Edits to an antibody Fv against a TonB C-terminal domain-containing protein

The target was a TonB C-terminal domain-containing protein from a Gemmatimonadales bacterium: MGPGSGRGAGEGGAIRPPELRDLAFPFDNPPKELRGASLDVTFWVRMDGRVERYRVQPQITDRGYARKFDEVIRAFRFTPARAPDGSRIAGTTTVTFTLPGKRSS

The starting Fv, with each chain numbered sequentially, was: VH: QVQLVQSGAEVKKPGSSVKVSCKAFGGTFSRLFISWVRQAPGQGLEWMGRIIMRYGDTNYAQKFQGRVTLIADKSTNTAYMELSSLRSEDTAVYYCAGIEQSDGMAKGPIWGQGTMVTVSS VL: DIQMTQSPSSLSASVGDRVTITCRASQGIAKQLAWYQQKPEKAPKSLIYAISYLQSGVPSRFSGSGSGTDFTLTISSLQPEDFATYYCQQSDGEPPTFGGGTKVEIK

In silico complex, binder last:
Amino acid sequence: MGPGSGRGAGEGGAIRPPELRDLAFPFDNPPKELRGASLDVTFWVRMDGRVERYRVQPQITDRGYARKFDEVIRAFRFTPARAPDGSRIAGTTTVTFTLPGKRSS
Amino acid sequence: QVQLVQSGAEVKKPGSSVKVSCKAFGGTFSRLFISWVRQAPGQGLEWMGRIIMRYGDTNYAQKFQGRVTLIADKSTNTAYMELSSLRSEDTAVYYCAGIEQSDGMAKGPIWGQGTMVTVSS
Amino acid sequence: DIQMTQSPSSLSASVGDRVTITCRASQGIAKQLAWYQQKPEKAPKSLIYAISYLQSGVPSRFSGSGSGTDFTLTISSLQPEDFATYYCQQSDGEPPTFGGGTKVEIK
């Protein structure tokens, strides 16, 4: 009956974390120390889906790569976290990014 | 790699409804973010709405609010787009497009092959 | 809703020409700007994301630039296979929206 409601009404009870809403961006040409590595990025996501801040582990020490990474990460957009009643709230989520491996082993 | 395969072309009368399927193969369906985009003959791309397959959450373009319904069927890895009260201007190719949110980066959207829907009397 | 105004709507150019297509957003969209190529009777194909990053497999003659509200797709040396319609898309706001398209024809 109600139009447009896509809330998972039957799932209720749990806070739903933010999810990456859009395009994934490649992190090509990682520095040697990060080839094939998995980066865990924790995002603090605002109620409007924008990135408030983030933390990445392991840290990226190559300055050029870190700058590219920062530009890309800050452009990410998420669905906001949802309270059990379906209302939008700020929230956190951690996404793992697997960087390209060795060129030739 | 995810593949999206859509249902076949349909011819419909004005006032009726159409339900287009978009079945996902080779991937983690529950992490898909499925968008629906249509294109009338000789016209541009028009976003209709999207559904988060894991939760069933939808958002619709205002133009289609009240006429479009997006559905996730996790048991069959299939997304559906239903458009009601069809008019001749709804004649278009309807695409589903998805992004898998598993653990990868650098995956662009995967597009279904498109479904032609012709609305004529 | 964020409107995307794309120009020109069509153009004709010769093989080897530099082609520039512009896209303007009705408000700032951060880096959430993508470009797609569509050939007749085919689904769109991703070319560029986040303004300037080429999708894997896209030839280096394609480049993107811009900031704020004004964005450009450039083909540095047009090839016969570049005959297509090009669309920009913003995804900063929901709903994401497309430009009207630019049809590129080879003379």
């Amino acid at each position: 009956m109600g139009p447009g409601s896509g809330r998972g009404a039957g799932e209720g009870g749990a806070i739903r974390p933010p999810e990456l809403r859009d395009l994934a961006f490649p992190f090509d040409n990682p520095p040697k120390e990060l080839r094939g590595a998995s980066l865990d990025v924790t995002f603090w996501v605002r109620m409007d889906g924008r990135v408030e801040r983030y933390r990445v582990q392991p840290q990226i020490t190559d300055r050029g790569y870190a700058r590219k990474f920062d530009e890309v990460i800050r452009a990410f957009r998420f669905t906001p976290a949802r309270a059990p009643d379906g209302s939008r709230i700020a929230g956190t989520t951690t996404v793992t990014f697997t960087l390209p491996g060795k060129r030739s082993s | 790699q995810v593949q999206l395969v859509q249902s076949g072309a349909e011819v419909k009368k004005p006032g009726s409804s159409v339900k287009v399927s978009c079945k996902a193969f080779g991937g983690t369906f529950s992490r898909l973010f499925i968008s629906w985009v249509r294109q009338a003959p000789g016209q541009g791309l028009e976003w209709m709405g999207r559904i988060i397959m894991r939760y069933g959450d939808t958002n619709y373009a205002q133009k289609f609010q009240g006429r479009v319904t997006l559905i996730a069927d996790k048991s069959t890895n299939t997304a559906y787009m239903e458009l009601s009260s069809l008019r001749s201007e709804d004649t278009a190719v309807y695409y589903c497009a998805g992004i898998e949110q598993s653990d990868g980066m650098a995956k662009g959207p995967i597009w279904g092959q498109g479904t032609m829907v012709t609305v004529s009397s | 809703d964020i409107q995307m105004t794309q120009s020109p709507s069509s153009l004709s150019a010769s093989v080897g020409d530099r082609v520039t297509i512009t896209c303007r957003a009705s408000q700032g969209i951060a880096k959430q700007l993508a470009w797609y190529q569509q050939k007749p009777e085919k689904a769109p194909k991703s070319l560029i994301y986040a303004i300037s990053y080429l999708q894997s497999g896209v030839p280096s003659r394609f480049s993107g630039s811009g900031s704020g509200t004004d964005f450009t797709l450039t083909i540095s040396s047009l090839q016969p296979e570049d005959f297509a319609t090009y669309y920009c898309q913003q995804s900063d706001g929901e709903p994401p929206t497309f430009g009207g398209g630019t049809k590129v024809e080879i003379k």

All structures and effects on binding reported here were computed predictions, and none was measured in a laboratory.

Trial 1 made heavy-chain Q101N in the starting design, the initial reference. The glutamine lay against target L20 and hydrogen-bonded to its backbone. By the model's reckoning, the variant was as good a binder as the reference, and it was not kept. Asparagine retained both interactions and also met target L23, suggesting that the shorter amide could do the same job.

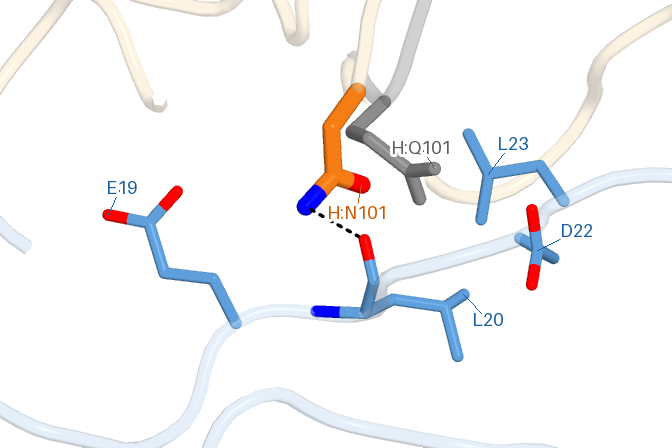
Heavy-chain Q101N is shown near target L20 and L23, with the old side chain gray, the new one orange and target residues blue. Throughout, dashed lines are the polar contacts of just the one model drawn; the text counts only contacts that most of the models share.

Trial 2 combined heavy-chain I99L/A106H with light-chain Y49A. The isoleucine contacted target D22 and L23, the alanine grazed A24 to P26, and the tyrosine rested on F25 and P26. The variant was predicted to bind about as well as the reference and was set aside. In a shifted pose, leucine kept the isoleucine's contacts, while histidine took over target F25 and P26, possibly compensating for the lost tyrosine ring.

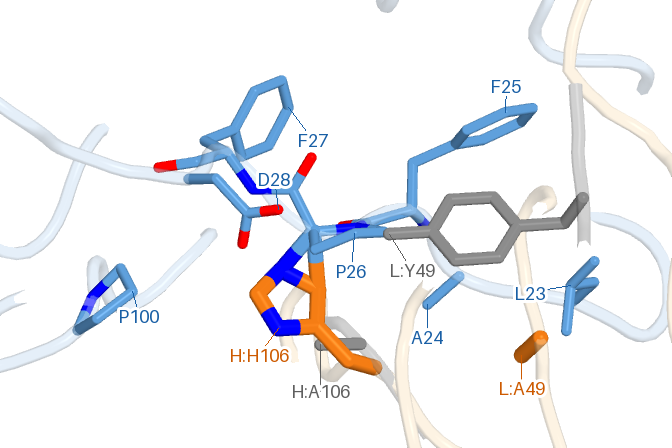
Heavy-chain A106H and light-chain Y49A are shown near target F25 and P26.

Trial 3 joined heavy-chain Y55Q/Q101L to light-chain D92F. The tyrosine touched target R16 and E19, the glutamine bonded to the L20 backbone, and the aspartate formed salt bridges with target R50 and R77. The edited binder was expected to hold the target more loosely than the reference did. It could not be placed reliably, and no single edit could be blamed.

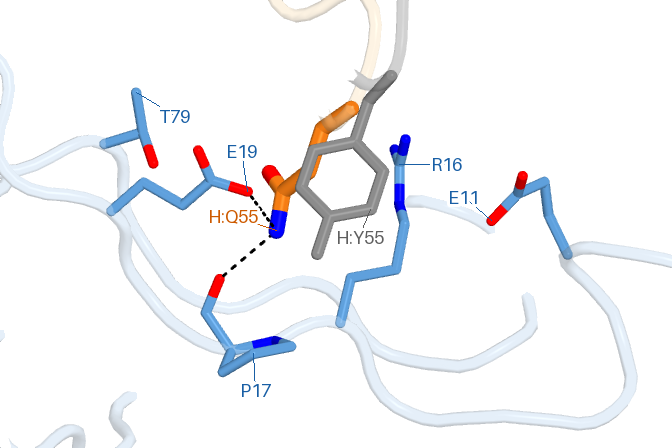
Heavy-chain Y55Q is shown near target R16 and E19.

Trial 4 made light-chain D92E, lengthening the acid paired with target R50 and R77. Our model estimated that binding was essentially unchanged, and the reference stood. Both salt bridges survived, so charge appeared to matter more here than length.

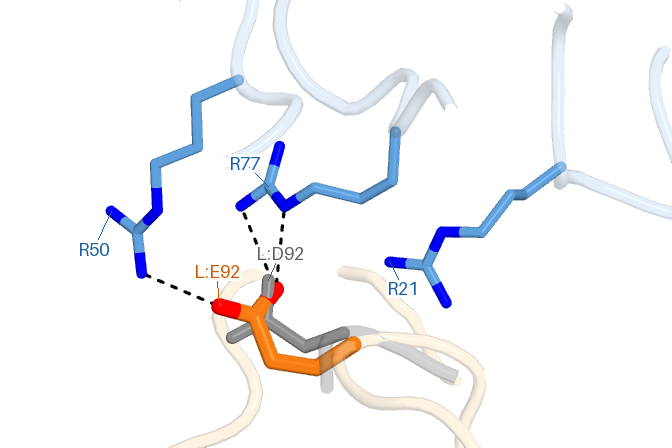
Light-chain D92E is shown near target R21, R50 and R77.

Trial 5 made heavy-chain D57M, replacing the salt-bridge partner of target R16. By the model's reckoning, the variant was a weaker binder than the reference. No dependable structure emerged, but loss of the negative charge was a plausible cause.

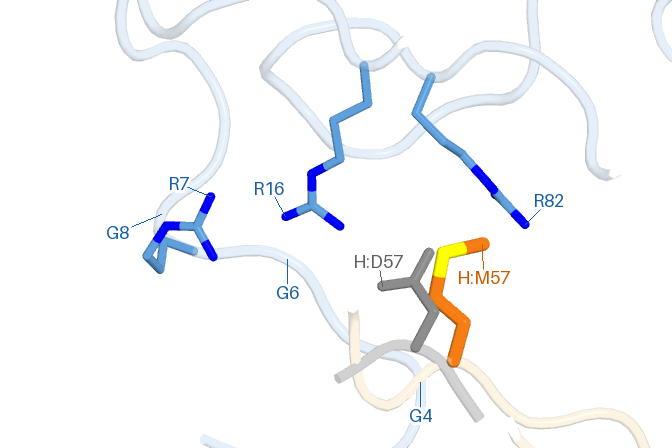
Heavy-chain D57M is shown near target R7, R16 and R82.

Trial 6 made light-chain K31T/Y53F/S91F. The lysine touched target E71, the tyrosine touched K68, and the serine hydrogen-bonded to R21 and D22. The variant was predicted to bind about as well as the reference and was not adopted. Threonine made only glancing contact, while light-chain F53 met target P26 and light-chain F91 met target D22 and L23. New packing may have offset the lost hydrogen bonds.

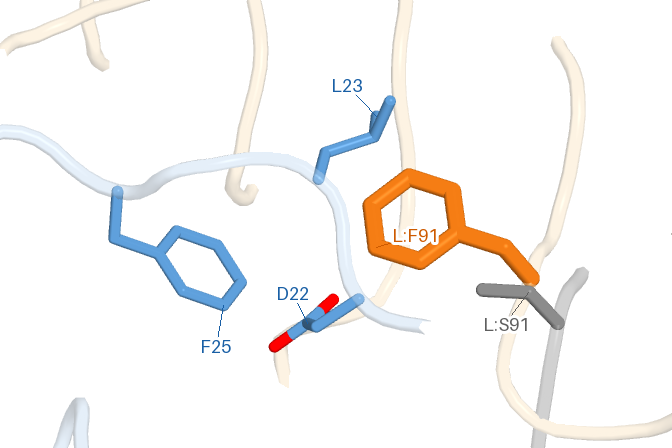
Light-chain S91F is shown near target D22, L23 and F25.

Trial 7 made heavy-chain D57R, reversing the charge opposite target R16. The modelled binder held the target more loosely than the reference did. Its placement was uncertain, but the methionine and arginine results together suggested that an acid suited this arginine-rich patch.

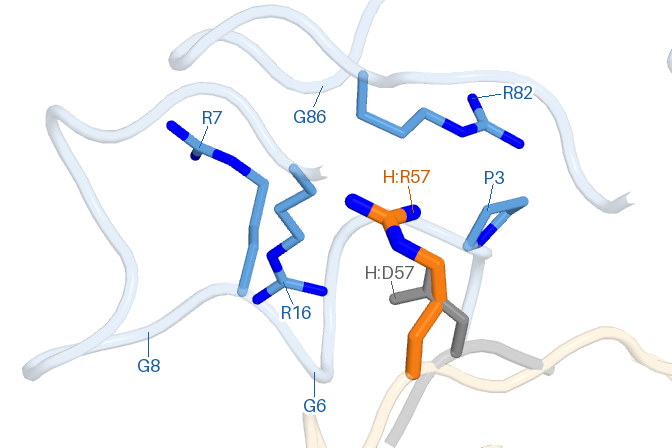
Heavy-chain D57R is shown near target R7, R16 and R82.

Trial 8 made heavy-chain G56Q/D103T/A106M. The glycine had no consistent contact, the aspartate brushed target T96 to T98, and the alanine brushed A24 to P26. Our model estimated little change in binding, and the edits were dropped. Threonine settled against target T96, but the other positions stayed peripheral, which may explain the tolerance.

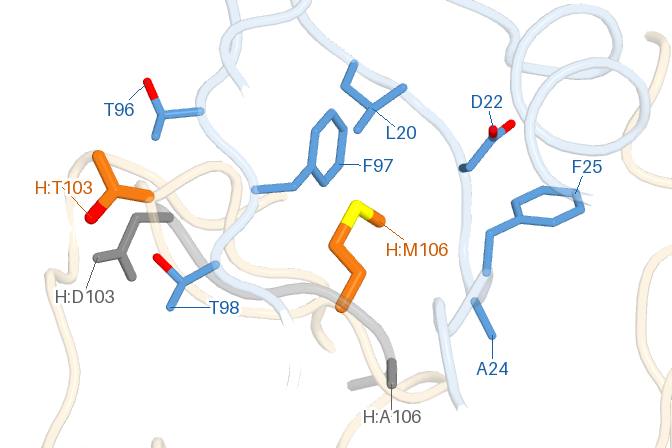
Heavy-chain D103T/A106M is shown near target A24, F25 and T96 to T98.

Trial 9 made light-chain Q32K. The glutamine hydrogen-bonded to the backbone of target A75 and lay against R77. The variant was predicted to bind far more avidly and became the reference. Lysine kept the backbone bond and added a salt bridge to target D22, which probably outweighed its closeness to the positive target residues R21 and R77. The pose shifted, and the lost contacts included the bridge from heavy-chain D57 to target R16, apparently dispensable in this arrangement.

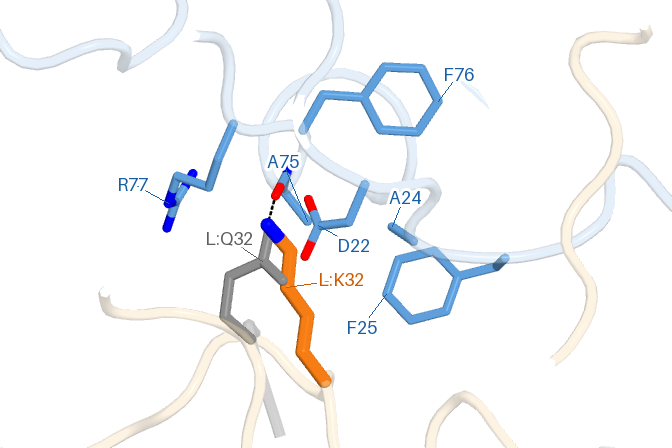
Light-chain Q32K is shown near target D22, A75 and R77.

Trial 10 combined heavy-chain F33S with light-chain A30V/G93Y. The phenylalanine rested on target R21, which the glycine grazed, and the alanine skimmed F25, A75 and R77. The binder was expected to hold on about as tightly as the reference, which was retained. The pose moved and serine bonded to the target R21 backbone, perhaps replacing the ring's contribution. Both new light-chain residues remained marginal.

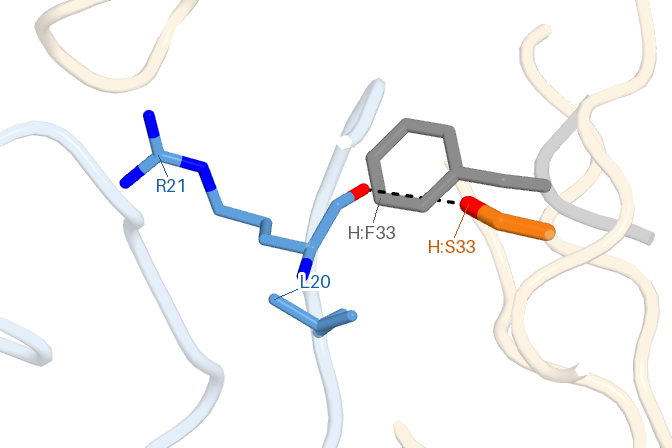
Heavy-chain F33S is shown near target L20 and R21.

Trial 11 made light-chain D92L at the aspartate that bridged to target R77 and bonded through its backbone to R21. Our model estimated that the edit diminished binding. Leucine preserved the backbone bond and lay against target R77, but nonpolar contact seemed a poor substitute for the charge pair.

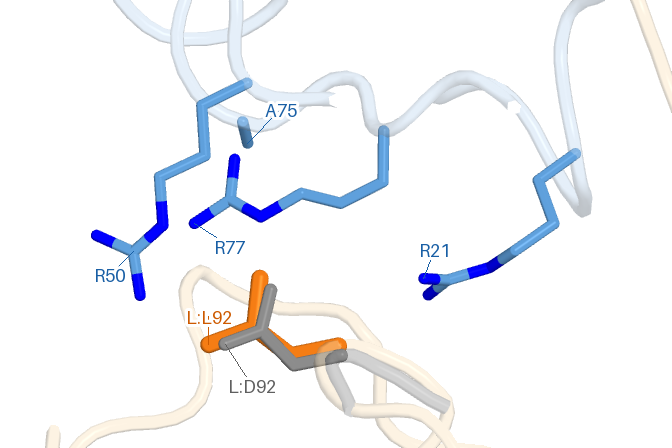
Light-chain D92L is shown near target R21, R50 and R77.

Trial 12 made light-chain K32Y at the lysine linking target D22 and the A75 backbone. By the model's reckoning, the variant was a much weaker binder than the reference. Tyrosine contacted target F25, A75 and R77 and bonded to the backbone of the latter two, but, like glutamine, offered D22 no positive charge. This pointed to the salt bridge as the lysine's main advantage.

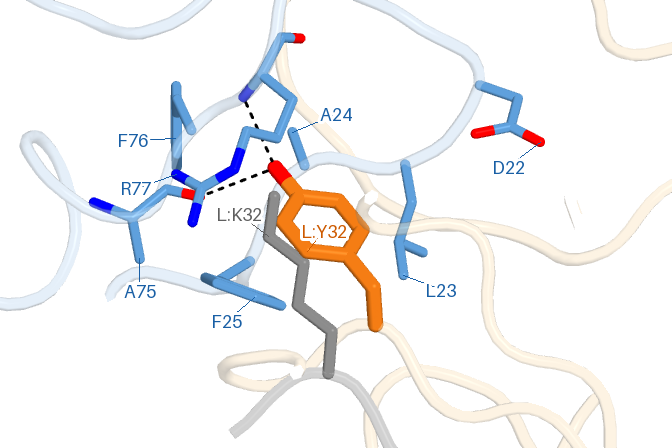
Light-chain K32Y is shown near target D22, F25, A75 and R77.

Trial 13 joined heavy-chain R50K to light-chain A30G/D92G. The arginine grazed target R21 and T79, the alanine grazed F25, A75 and R77, and the aspartate paired with R77. The variant was predicted to bind far less avidly than the reference. No reliable complex was obtained, so the missing acid and the added flexibility of glycine remained only possible explanations.

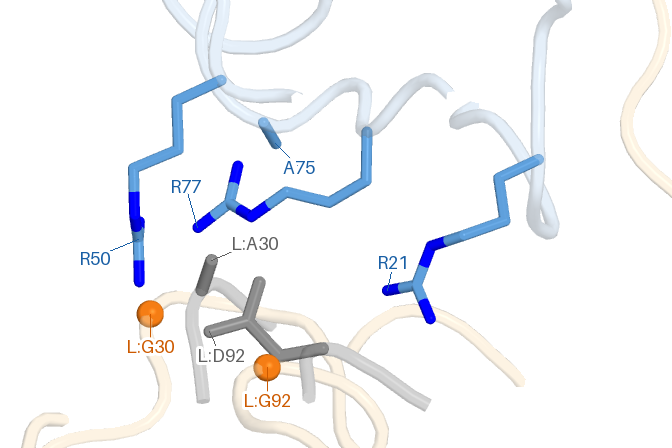
Light-chain A30G/D92G is shown near target R21, A75 and R77.

Trial 14 combined heavy-chain I99F/P109K with light-chain K31F. Neither heavy-chain residue had a steady contact in this reference, while the lysine touched target F25 and bridged to E71. The modelled binder held the target more tightly and became the reference, carrying all three edits forward. In a shifted pose, light-chain F31 nestled against target F25, V72, A75 and F76, and heavy-chain F99 reached target D22 and L23. Heavy-chain K109 found no stable partner. Burial of hydrophobic surface probably helped, although no edit was tested alone.

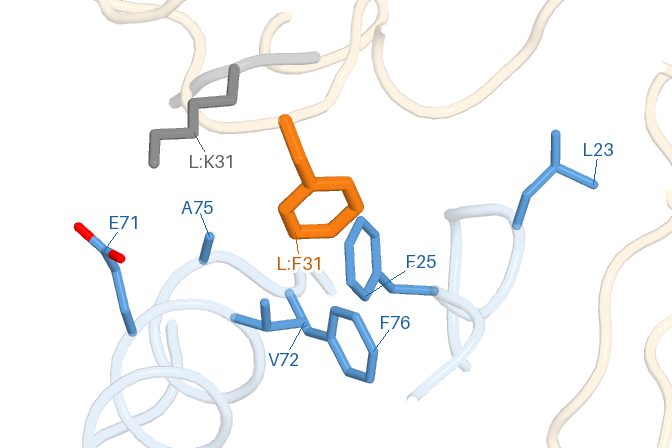
Light-chain K31F is shown near target F25, E71, V72, A75 and F76.

Trial 15 joined heavy-chain Y55V to light-chain F31Y/E94D. The tyrosine covered target R16, P17 and E19, the phenylalanine occupied the patch around F25, and the glutamate packed and paired with R21. Our model estimated that the edits greatly diminished binding. Valine only grazed target E19, whereas light-chain Y31 kept the ring's contacts and light-chain D94 kept the salt bridge alone. Lost packing or a hydroxyl in a nonpolar patch could have contributed.

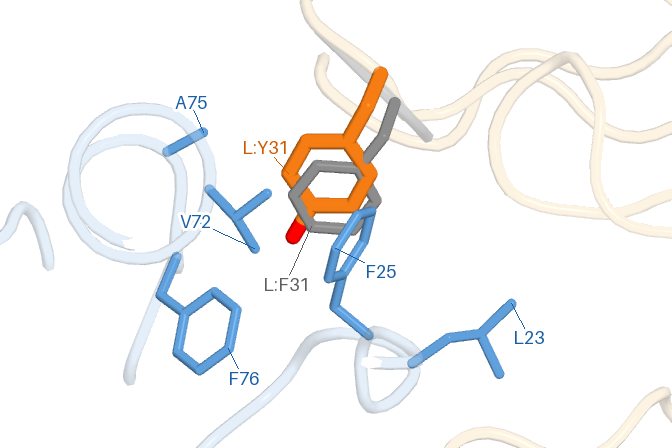
Light-chain F31Y is shown near target F25, V72, A75 and F76.

Trial 16 made light-chain D92Y at the salt-bridge partner of target R77. By the model's reckoning, the variant was a weaker binder than the reference. Tyrosine lay against that arginine and hydrogen-bonded to it, yet even a polar neutral residue apparently could not replace the acid.

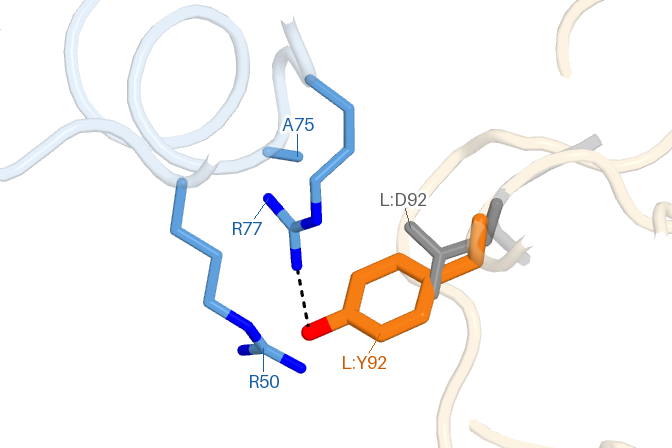
Light-chain D92Y is shown near target R50, A75 and R77.

Trial 17 combined heavy-chain R54N/F99D with light-chain D92T. The arginine brushed target E19, the phenylalanine contacted D22 and L23, and the aspartate paired with R77. The variant was expected to bind much less avidly than the reference. Its position on the target was unresolved, but placing an acid near target D22 and removing one from beside R77 may both have been costly.

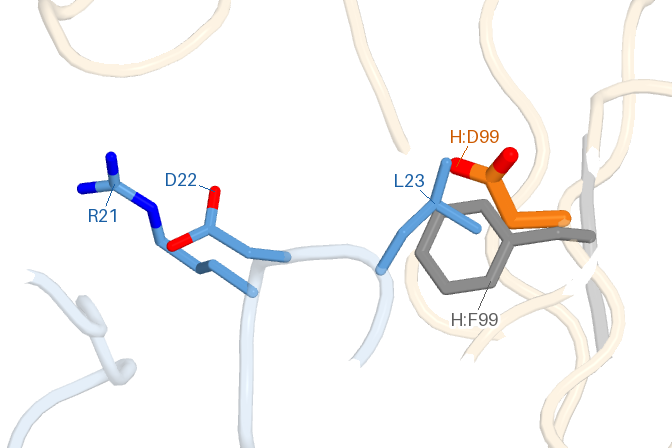
Heavy-chain F99D is shown near target R21, D22 and L23, with the variant laid onto the earlier design's pose.

Trial 18 made light-chain E94K at the glutamate paired with target R21. The edited binder was predicted to hold on far more loosely than the reference. Lysine put a positive charge beside that arginine, probably turning attraction into repulsion, and heavy-chain contacts also rearranged.

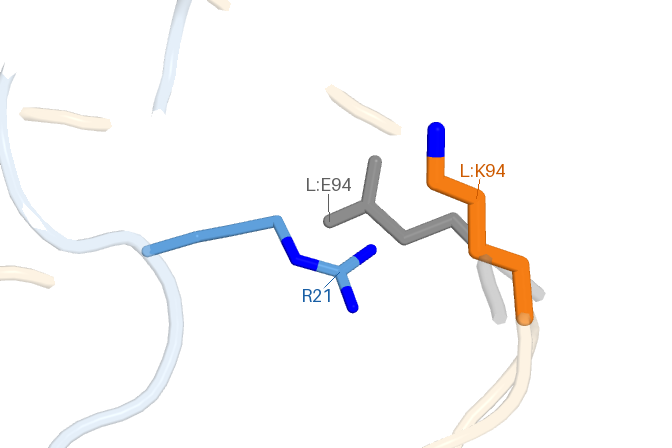
Light-chain E94K is shown near target R21.

The best design came from trial 14 and carried heavy-chain I99F/P109K and light-chain K31F/Q32K. It was predicted to bind far better than the start, with moderate confidence in the modelled interface. Its sequence was: VH: QVQLVQSGAEVKKPGSSVKVSCKAFGGTFSRLFISWVRQAPGQGLEWMGRIIMRYGDTNYAQKFQGRVTLIADKSTNTAYMELSSLRSEDTAVYYCAGFEQSDGMAKGKIWGQGTMVTVSS VL: DIQMTQSPSSLSASVGDRVTITCRASQGIAFKLAWYQQKPEKAPKSLIYAISYLQSGVPSRFSGSGSGTDFTLTISSLQPEDFATYYCQQSDGEPPTFGGGTKVEIK

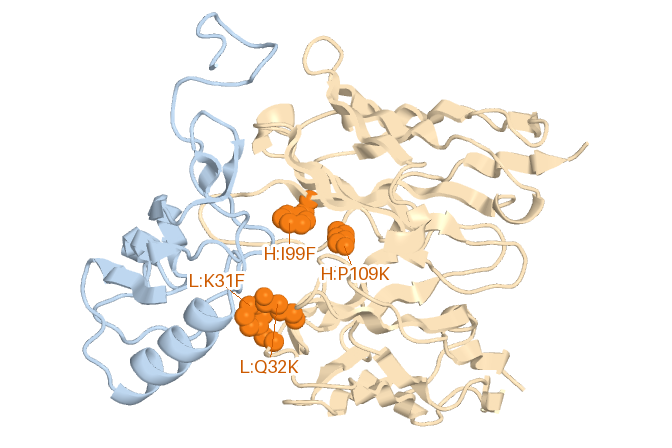
The final complex is shown with the target pale blue, the binder pale orange and side chains that differ from the start as orange spheres.

Overall, the predictions favored matched charges around a hydrophobic contact. Single edits supported a lysine at light-chain 32 for target D22, an acid at light-chain 92 for target R77, and glutamate over lysine at light-chain 94 for target R21. They also favored aspartate at heavy-chain 57, tested only when it faced target R16, although it finally paired with target R82. Less directly, combined edits supported phenylalanine at light-chain 31 against target F25, V72, A75 and F76, phenylalanine at heavy-chain 99 against target D22 and L23, and tyrosine at heavy-chain 55 over target R16, P17 and E19. The predictions argued against removing or reversing these favored charges, even for larger neutral side chains that offered new packing or hydrogen bonds.